Interviewer: The starting design is a nanobody against reductive dehalogenase subunit A.

Nanobody: EVQLLESGGGEVQPGGSLRLSCAASGFTFSERLMSWYRQAPGKQREWVSTINRYGFILYAESVKGRFTISRDNAKNTLYLQMSSLRAEDTAVYYCATSTRKRMFKDEKYYDYWGQGTLVTVKP

Target: MGGVKAAKMEHEENLAMASSYLVGIGILESCEAHGTIYGGAAWDLEADFYKQVMNDRNRGANGPVPWAADMKAREFTDLLKEAYESHPGEACFACEKNMAD

Modelled complex:
Amino acid sequence: MGGVKAAKMEHEENLAMASSYLVGIGILESCEAHGTIYGGAAWDLEADFYKQVMNDRNRGANGPVPWAADMKAREFTDLLKEAYESHPGEACFACEKNMAD
Amino acid sequence: EVQLLESGGGEVQPGGSLRLSCAASGFTFSERLMSWYRQAPGKQREWVSTINRYGFILYAESVKGRFTISRDNAKNTLYLQMSSLRAEDTAVYYCATSTRKRMFKDEKYYDYWGQGTLVTVKP
Repeated sequence: MGGVKAAKMEHEENLAMASSYLVGIGILESCEAHGTIYGGAAWDLEADFYKQVMNDRNRGANGPVPWAADMKAREFTDLLKEAYESHPGEACFACEKNMAD
Repeated sequence: EVQLLESGGGEVQPGGSLRLSCAASGFTFSERLMSWYRQAPGKQREWVSTINRYGFILYAESVKGRFTISRDNAKNTLYLQMSSLRAEDTAVYYCATSTRKRMFKDEKYYDYWGQGTLVTVKP
């Protein structure tokens, strides 16, 4: 497995963990029926958000984001911003499609 | 029936402090997103602060470092501790809640509102 492919898979895994964290703290939402994640990109993430998520990360391996314990601060906050922006929309797309049918 | 009742408003000197309360009933308070809004005379209502069920907090830039939102789930009460008050903080303060699961700043997402409590910061 090439270094580029392995790095891409690790990044995608990190994005999935970041997205799950953002759902767990109420920044994103997930659809119980379809598992789709939405509600991102609705407002710019601000200093209060970054301060609080850094507090969570600084709790280390015993905190709410043990997978991020060894990440640099900028790496972690950039990851959360990317995850937040990757799930736009006010509702689950699959639910909206099913109602239109 | 969802009910929100603000209290604690009044007149205060510049630099002073007040604590606002919002007594909630008719829903599971501990599971709900709660926000403070304010409306100054002649202006649009503006978002002040939000706290969600997990204790995640956001503040408007204009109040950062001066206002502290908190909740007491045992008493079904939302608080806003205001300090270093300025004339610009004069407004009717509203608490609000949403049935939505995630955080919002836009007031169109808030389904229930209190009647407000007036805060006046003297010149």

With each chain numbered sequentially, how does the binder sit?

Designer: Its CDR2 loop lays Phe56 against target Ile25, Ile27, Phe49, Gln52 and Val53, while CDR3 follows target residues 26 to 29 and reaches Trp43 and Glu90. All structures and effects on binding here are computed predictions, not measurements.

Interviewer: Call the best design so far the template. What does the binder swap M103F do?

Designer: It scores below the start. Met103 rests on target Ile27 and shares a backbone hydrogen bond with Gly26. The variant cannot be placed reliably, so the cause is unclear.

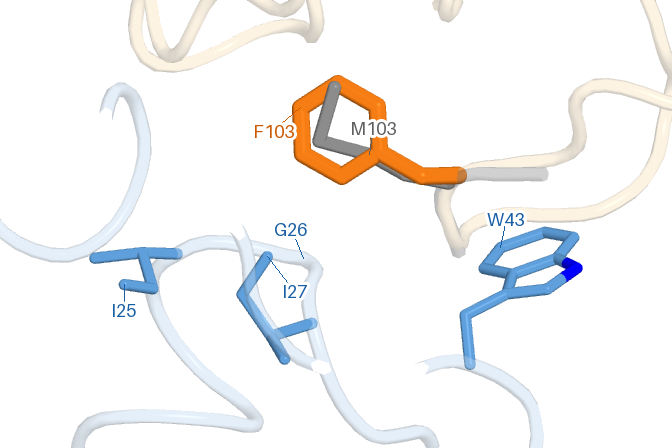
M103F beside target Ile25, Gly26, Ile27 and Trp43, with the old side chain gray, the new one orange and the target blue. In every panel, a dashed line is a polar contact in that particular model; only those that persist from model to model count as bonds in the text.

Interviewer: And I57N with L58G?

Designer: The pair scores level, so the template stays. Position 57 keeps its backbone bond to target Gln52. Gly58 nearly loses target Trp43, but binder Trp47 and Thr50 now meet that ring, perhaps compensating.

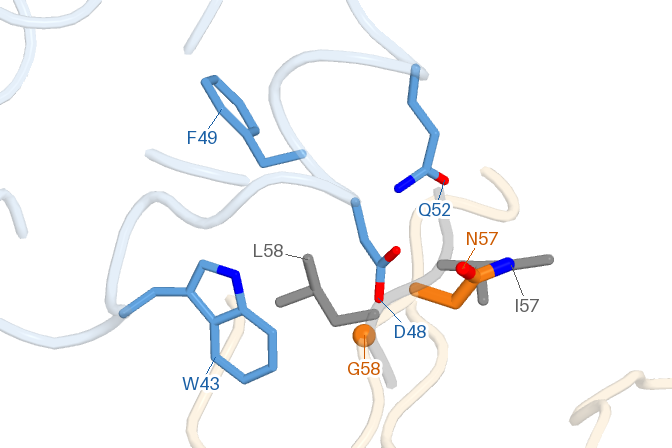
I57N and L58G near target Trp43, Asp48, Phe49 and Gln52.

Interviewer: What about R102A?

Designer: It outperforms the start in silico and becomes the template. Arg102 forms a salt bridge with target Glu29; alanine instead packs against Glu29 and bonds to it through the backbone. Binder Arg100 takes over the bridge and bonds to target Glu90's backbone. This rearrangement seems to outweigh lost links to target Glu32 and Gly26.

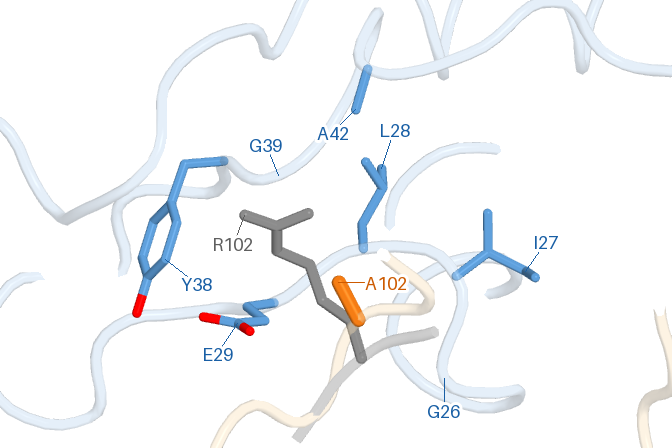
R102A near target Leu28, Glu29 and Gly39.

Interviewer: How does M103I fare?

Designer: It is predicted to stabilize the complex and is kept. Like methionine, isoleucine touches target Ile27 and makes a backbone bond to Trp43, but it also packs against that tryptophan. A compact, branched hydrophobic group probably fits better between them.

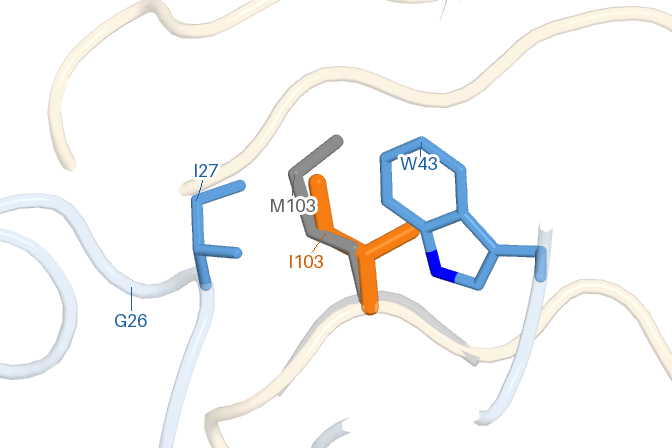
M103I near target Gly26, Ile27 and Trp43.

Interviewer: R53Q together with Y54V?

Designer: This variant scores above the template, and both swaps carry forward. Arg53 has no lasting target contact, and glutamine only grazes target Gly26. Tyr54 spans target Gly24 to Gly26, whereas valine meets just Ile25. These contacts don't explain the gain, and neither swap can be credited alone.

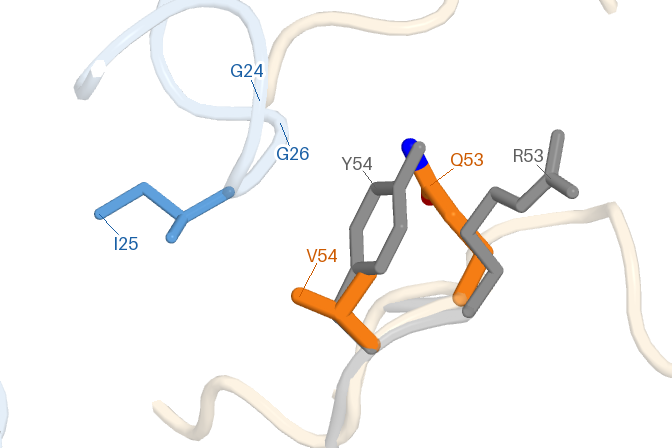
R53Q and Y54V near target Gly24, Ile25 and Gly26.

Interviewer: What happens with K101Y?

Designer: It scores about even and is not kept. Tyrosine preserves the backbone bond to target Glu29 and adds hydrogen bonds to the Val23 and Gly24 backbones, while binder Arg100 stops packing against target Glu90. Extra contacts need not improve a design.

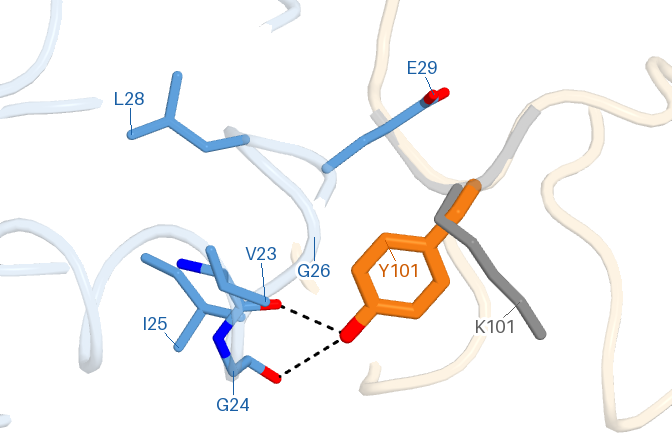
K101Y near target Val23, Gly24, Gly26 and Glu29.

Interviewer: And F56M plus A102T?

Designer: Together they underperform the template in silico. Methionine loses the phenyl ring's contacts with target Ile25, Ile27 and Val53. Thr102 lacks the backbone bond to target Glu29, and binder Arg100's salt bridge goes too. Either swap could be responsible.

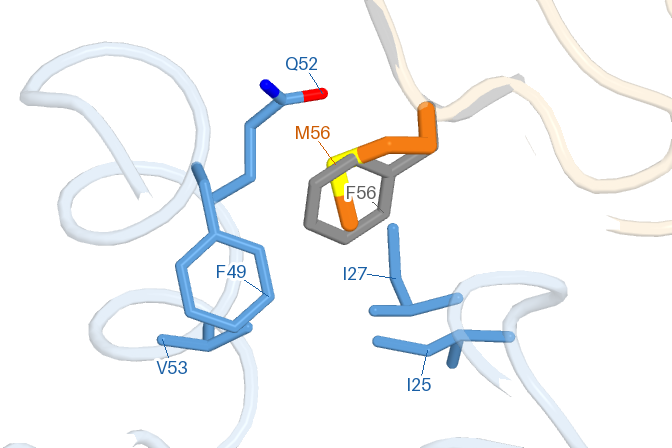
F56M near target Ile25, Ile27, Phe49, Gln52 and Val53.

Interviewer: What if arginine returns, with A102R?

Designer: That is predicted to destabilize the complex. Arg102 trades the backbone bond to target Glu29 for a salt bridge, while packing is lost between binder Arg100 and target Glu90, and binder Ile103 and target Ile27. The long side chain may crowd its neighbours.

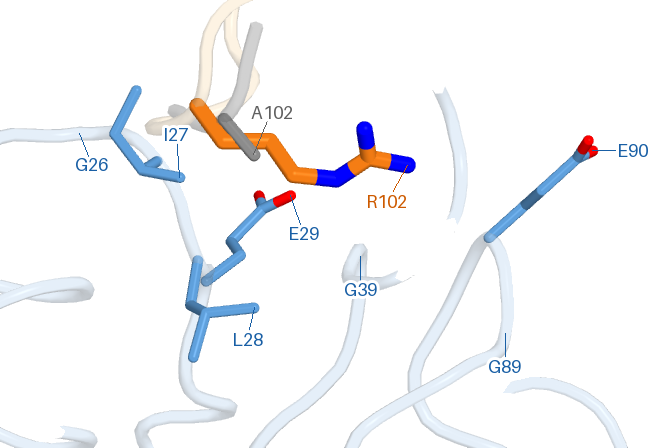
A102R near target Ile27, Leu28, Glu29 and Glu90.

Interviewer: How about L58F?

Designer: The prediction is essentially unchanged, so leucine stays. Phenylalanine keeps target Trp43, Asp48 and Phe49 and adds Ile27, but binder Phe56 loses Ile27 and Phe49. The two rings may compete for one surface.

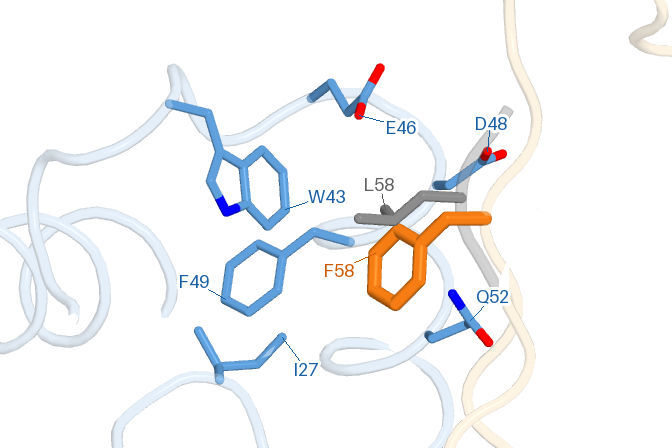
L58F near target Ile27, Trp43, Asp48 and Phe49.

Interviewer: And F104S?

Designer: It scores below the template. Phe104 covers target Gly39 and Ala42, whereas small, polar serine merely brushes Trp43. Binder Arg100's bridge to target Glu29 and binder Tyr109's hydrogen bond to target Glu90 also disappear, suggesting the ring helps position CDR3.

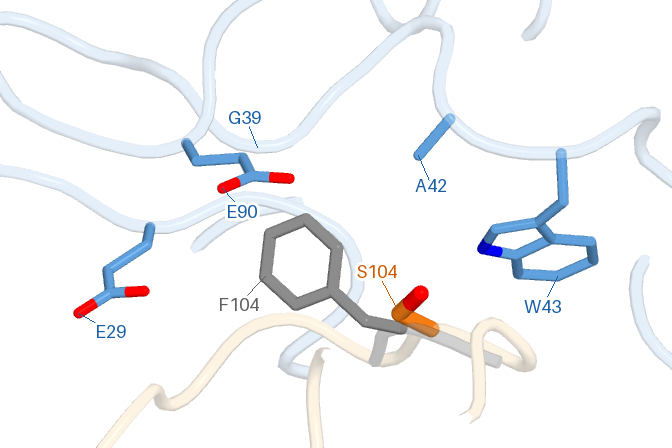
F104S near target Gly39, Ala42 and Trp43.

Interviewer: What does A102R do alongside K105R?

Designer: The pair scores far below the template. Arg105 keeps lysine's contact with target Trp43 and bridge to Glu46. Arg102 again lacks the backbone bond to target Glu29, and binder Ile103 loses its packing against target Ile27 and its bond to Trp43. Position 105's own contacts don't explain the larger drop.

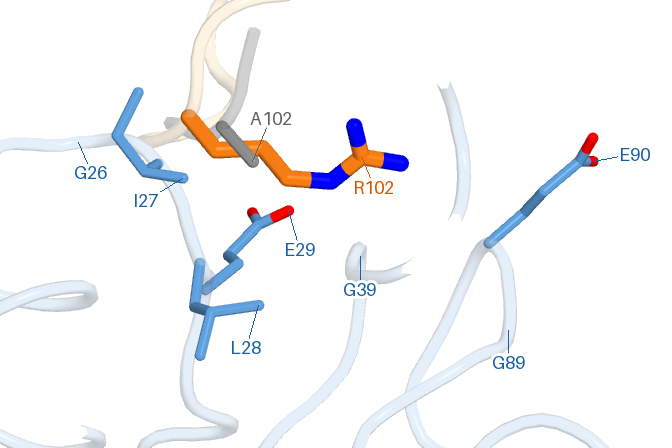
A102R with target Ile27, Leu28, Glu29 and Gly39.

Interviewer: L58V with R100K?

Designer: They are predicted to destabilize the complex greatly. The shorter valine retains target Trp43 but loses Asp48 and Phe49. Lys100 still bonds to target Glu90's backbone but makes no bridge to Glu29. Charge alone may not replace arginine's broad guanidinium group, though the two effects can't be separated.

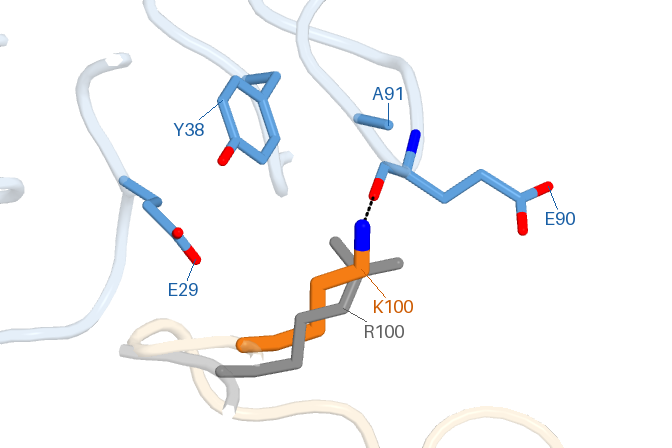
R100K near target Glu29, Tyr38, Glu90 and Ala91.

Interviewer: And R100A by itself?

Designer: It underperforms in silico. Alanine scarcely reaches target Glu29, giving up that salt bridge and the contacts with Glu90. This suggests arginine's value lies in linking these two parts of the target.

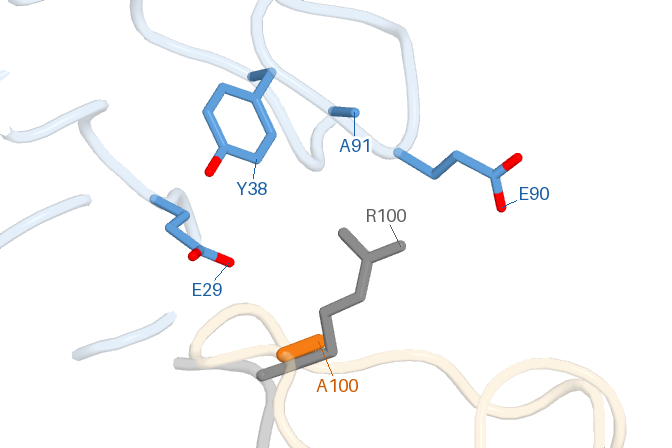
R100A near target Glu29 and Glu90.

Interviewer: What about N52Y and R100H?

Designer: That variant falls far below the template in score. It replaces Asn52, which bonds to target Ile25's backbone, and the arginine bridging target Glu29. No dependable pose emerges, so the new contacts are unknown.

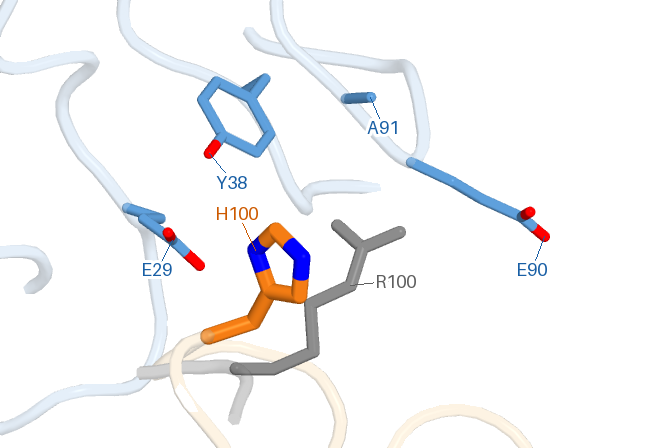
R100H near target Glu29 and Glu90.

Interviewer: How does L58K do?

Designer: It underperforms by a wide margin in silico. Lysine keeps target Trp43 but loses Asp48 and Phe49. Binder Ile57 releases target Gln52, and binder Tyr59 and Lys64 release target Asp48. Since phenylalanine is tolerated here, as is glycine in an earlier pair, the likely problem is charge beside an aromatic patch more than size.

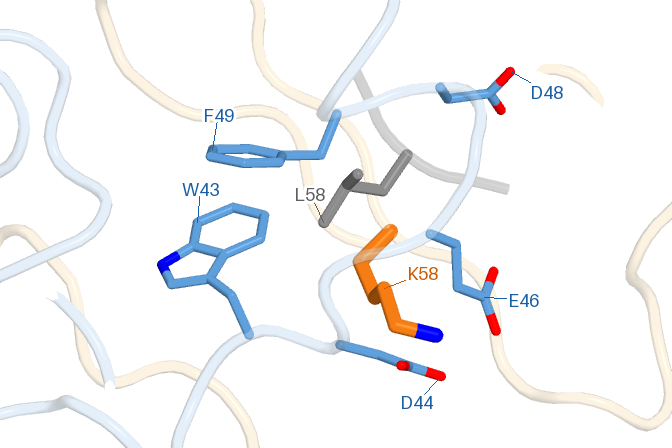
L58K near target Trp43, Asp48 and Phe49.

Interviewer: And I103G?

Designer: A large destabilization is predicted. Glycine keeps the backbone bond to target Trp43 but loses the packing against Ile27 and Trp43, along with the current template's backbone bond to Gly26. Binder Leu58 and Tyr59 lose contacts too, so isoleucine may help seat both loops.

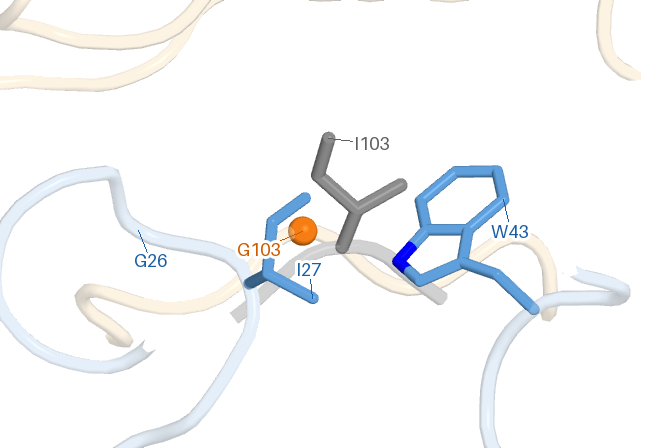
I103G near target Gly26, Ile27 and Trp43.

Interviewer: What of F56Y with F104L?

Designer: They score far below the template. Tyr56 keeps target Ile25 and Gln52 but loses Ile27, Phe49 and Val53, perhaps because its hydroxyl suits that greasy patch poorly. Leu104 leaves target Gly39 and only skims Ala42. Either or both may cause the drop.

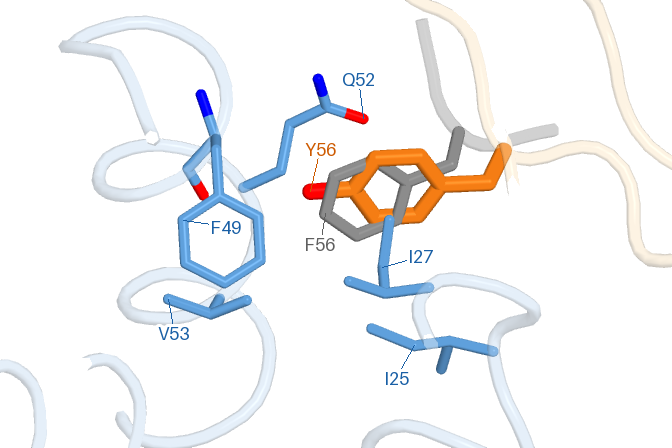
F56Y near target Ile25, Ile27, Phe49, Gln52 and Val53.

Interviewer: Which design ranks highest overall?

Designer: The one carrying R53Q, Y54V, R102A and M103I, which scores far above the start and has a confidently predicted interface.

Its sequence: EVQLLESGGGEVQPGGSLRLSCAASGFTFSERLMSWYRQAPGKQREWVSTINQVGFILYAESVKGRFTISRDNAKNTLYLQMSSLRAEDTAVYYCATSTRKAIFKDEKYYDYWGQGTLVTVKP

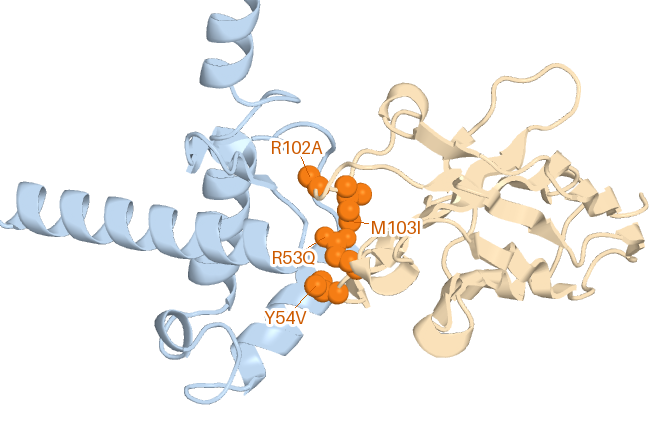
The final complex, with the target pale blue, the binder pale orange and the R53Q, Y54V, R102A and M103I side chains as orange spheres.

Interviewer: So what does this target want from a binder?

Designer: The predictions favor a hydrophobic centre: binder Phe56 on target Ile25, Ile27 and Phe49, Leu58 or Phe58 against target Trp43 and Phe49, Ile103 between target Ile27 and Trp43, and Phe104 over target Gly39 and Ala42.

Around it, they favor binder Arg100 linking target Glu29 and Glu90, a small alanine at 102, and Gln53 with Val54 as a pair. The best design also keeps CDR2's hydrogen bonds to target Ile25, Asp48 and Gln52, and salt bridges from binder Lys64 and Lys105 to the target's acidic Glu46 and Asp48 region.

They disfavor lysine at binder position 58, alanine at 100, arginine at 102, glycine or phenylalanine at 103, and serine at 104. Judge each swap by its neighbours as well, since a new contact can come at the expense of an existing one.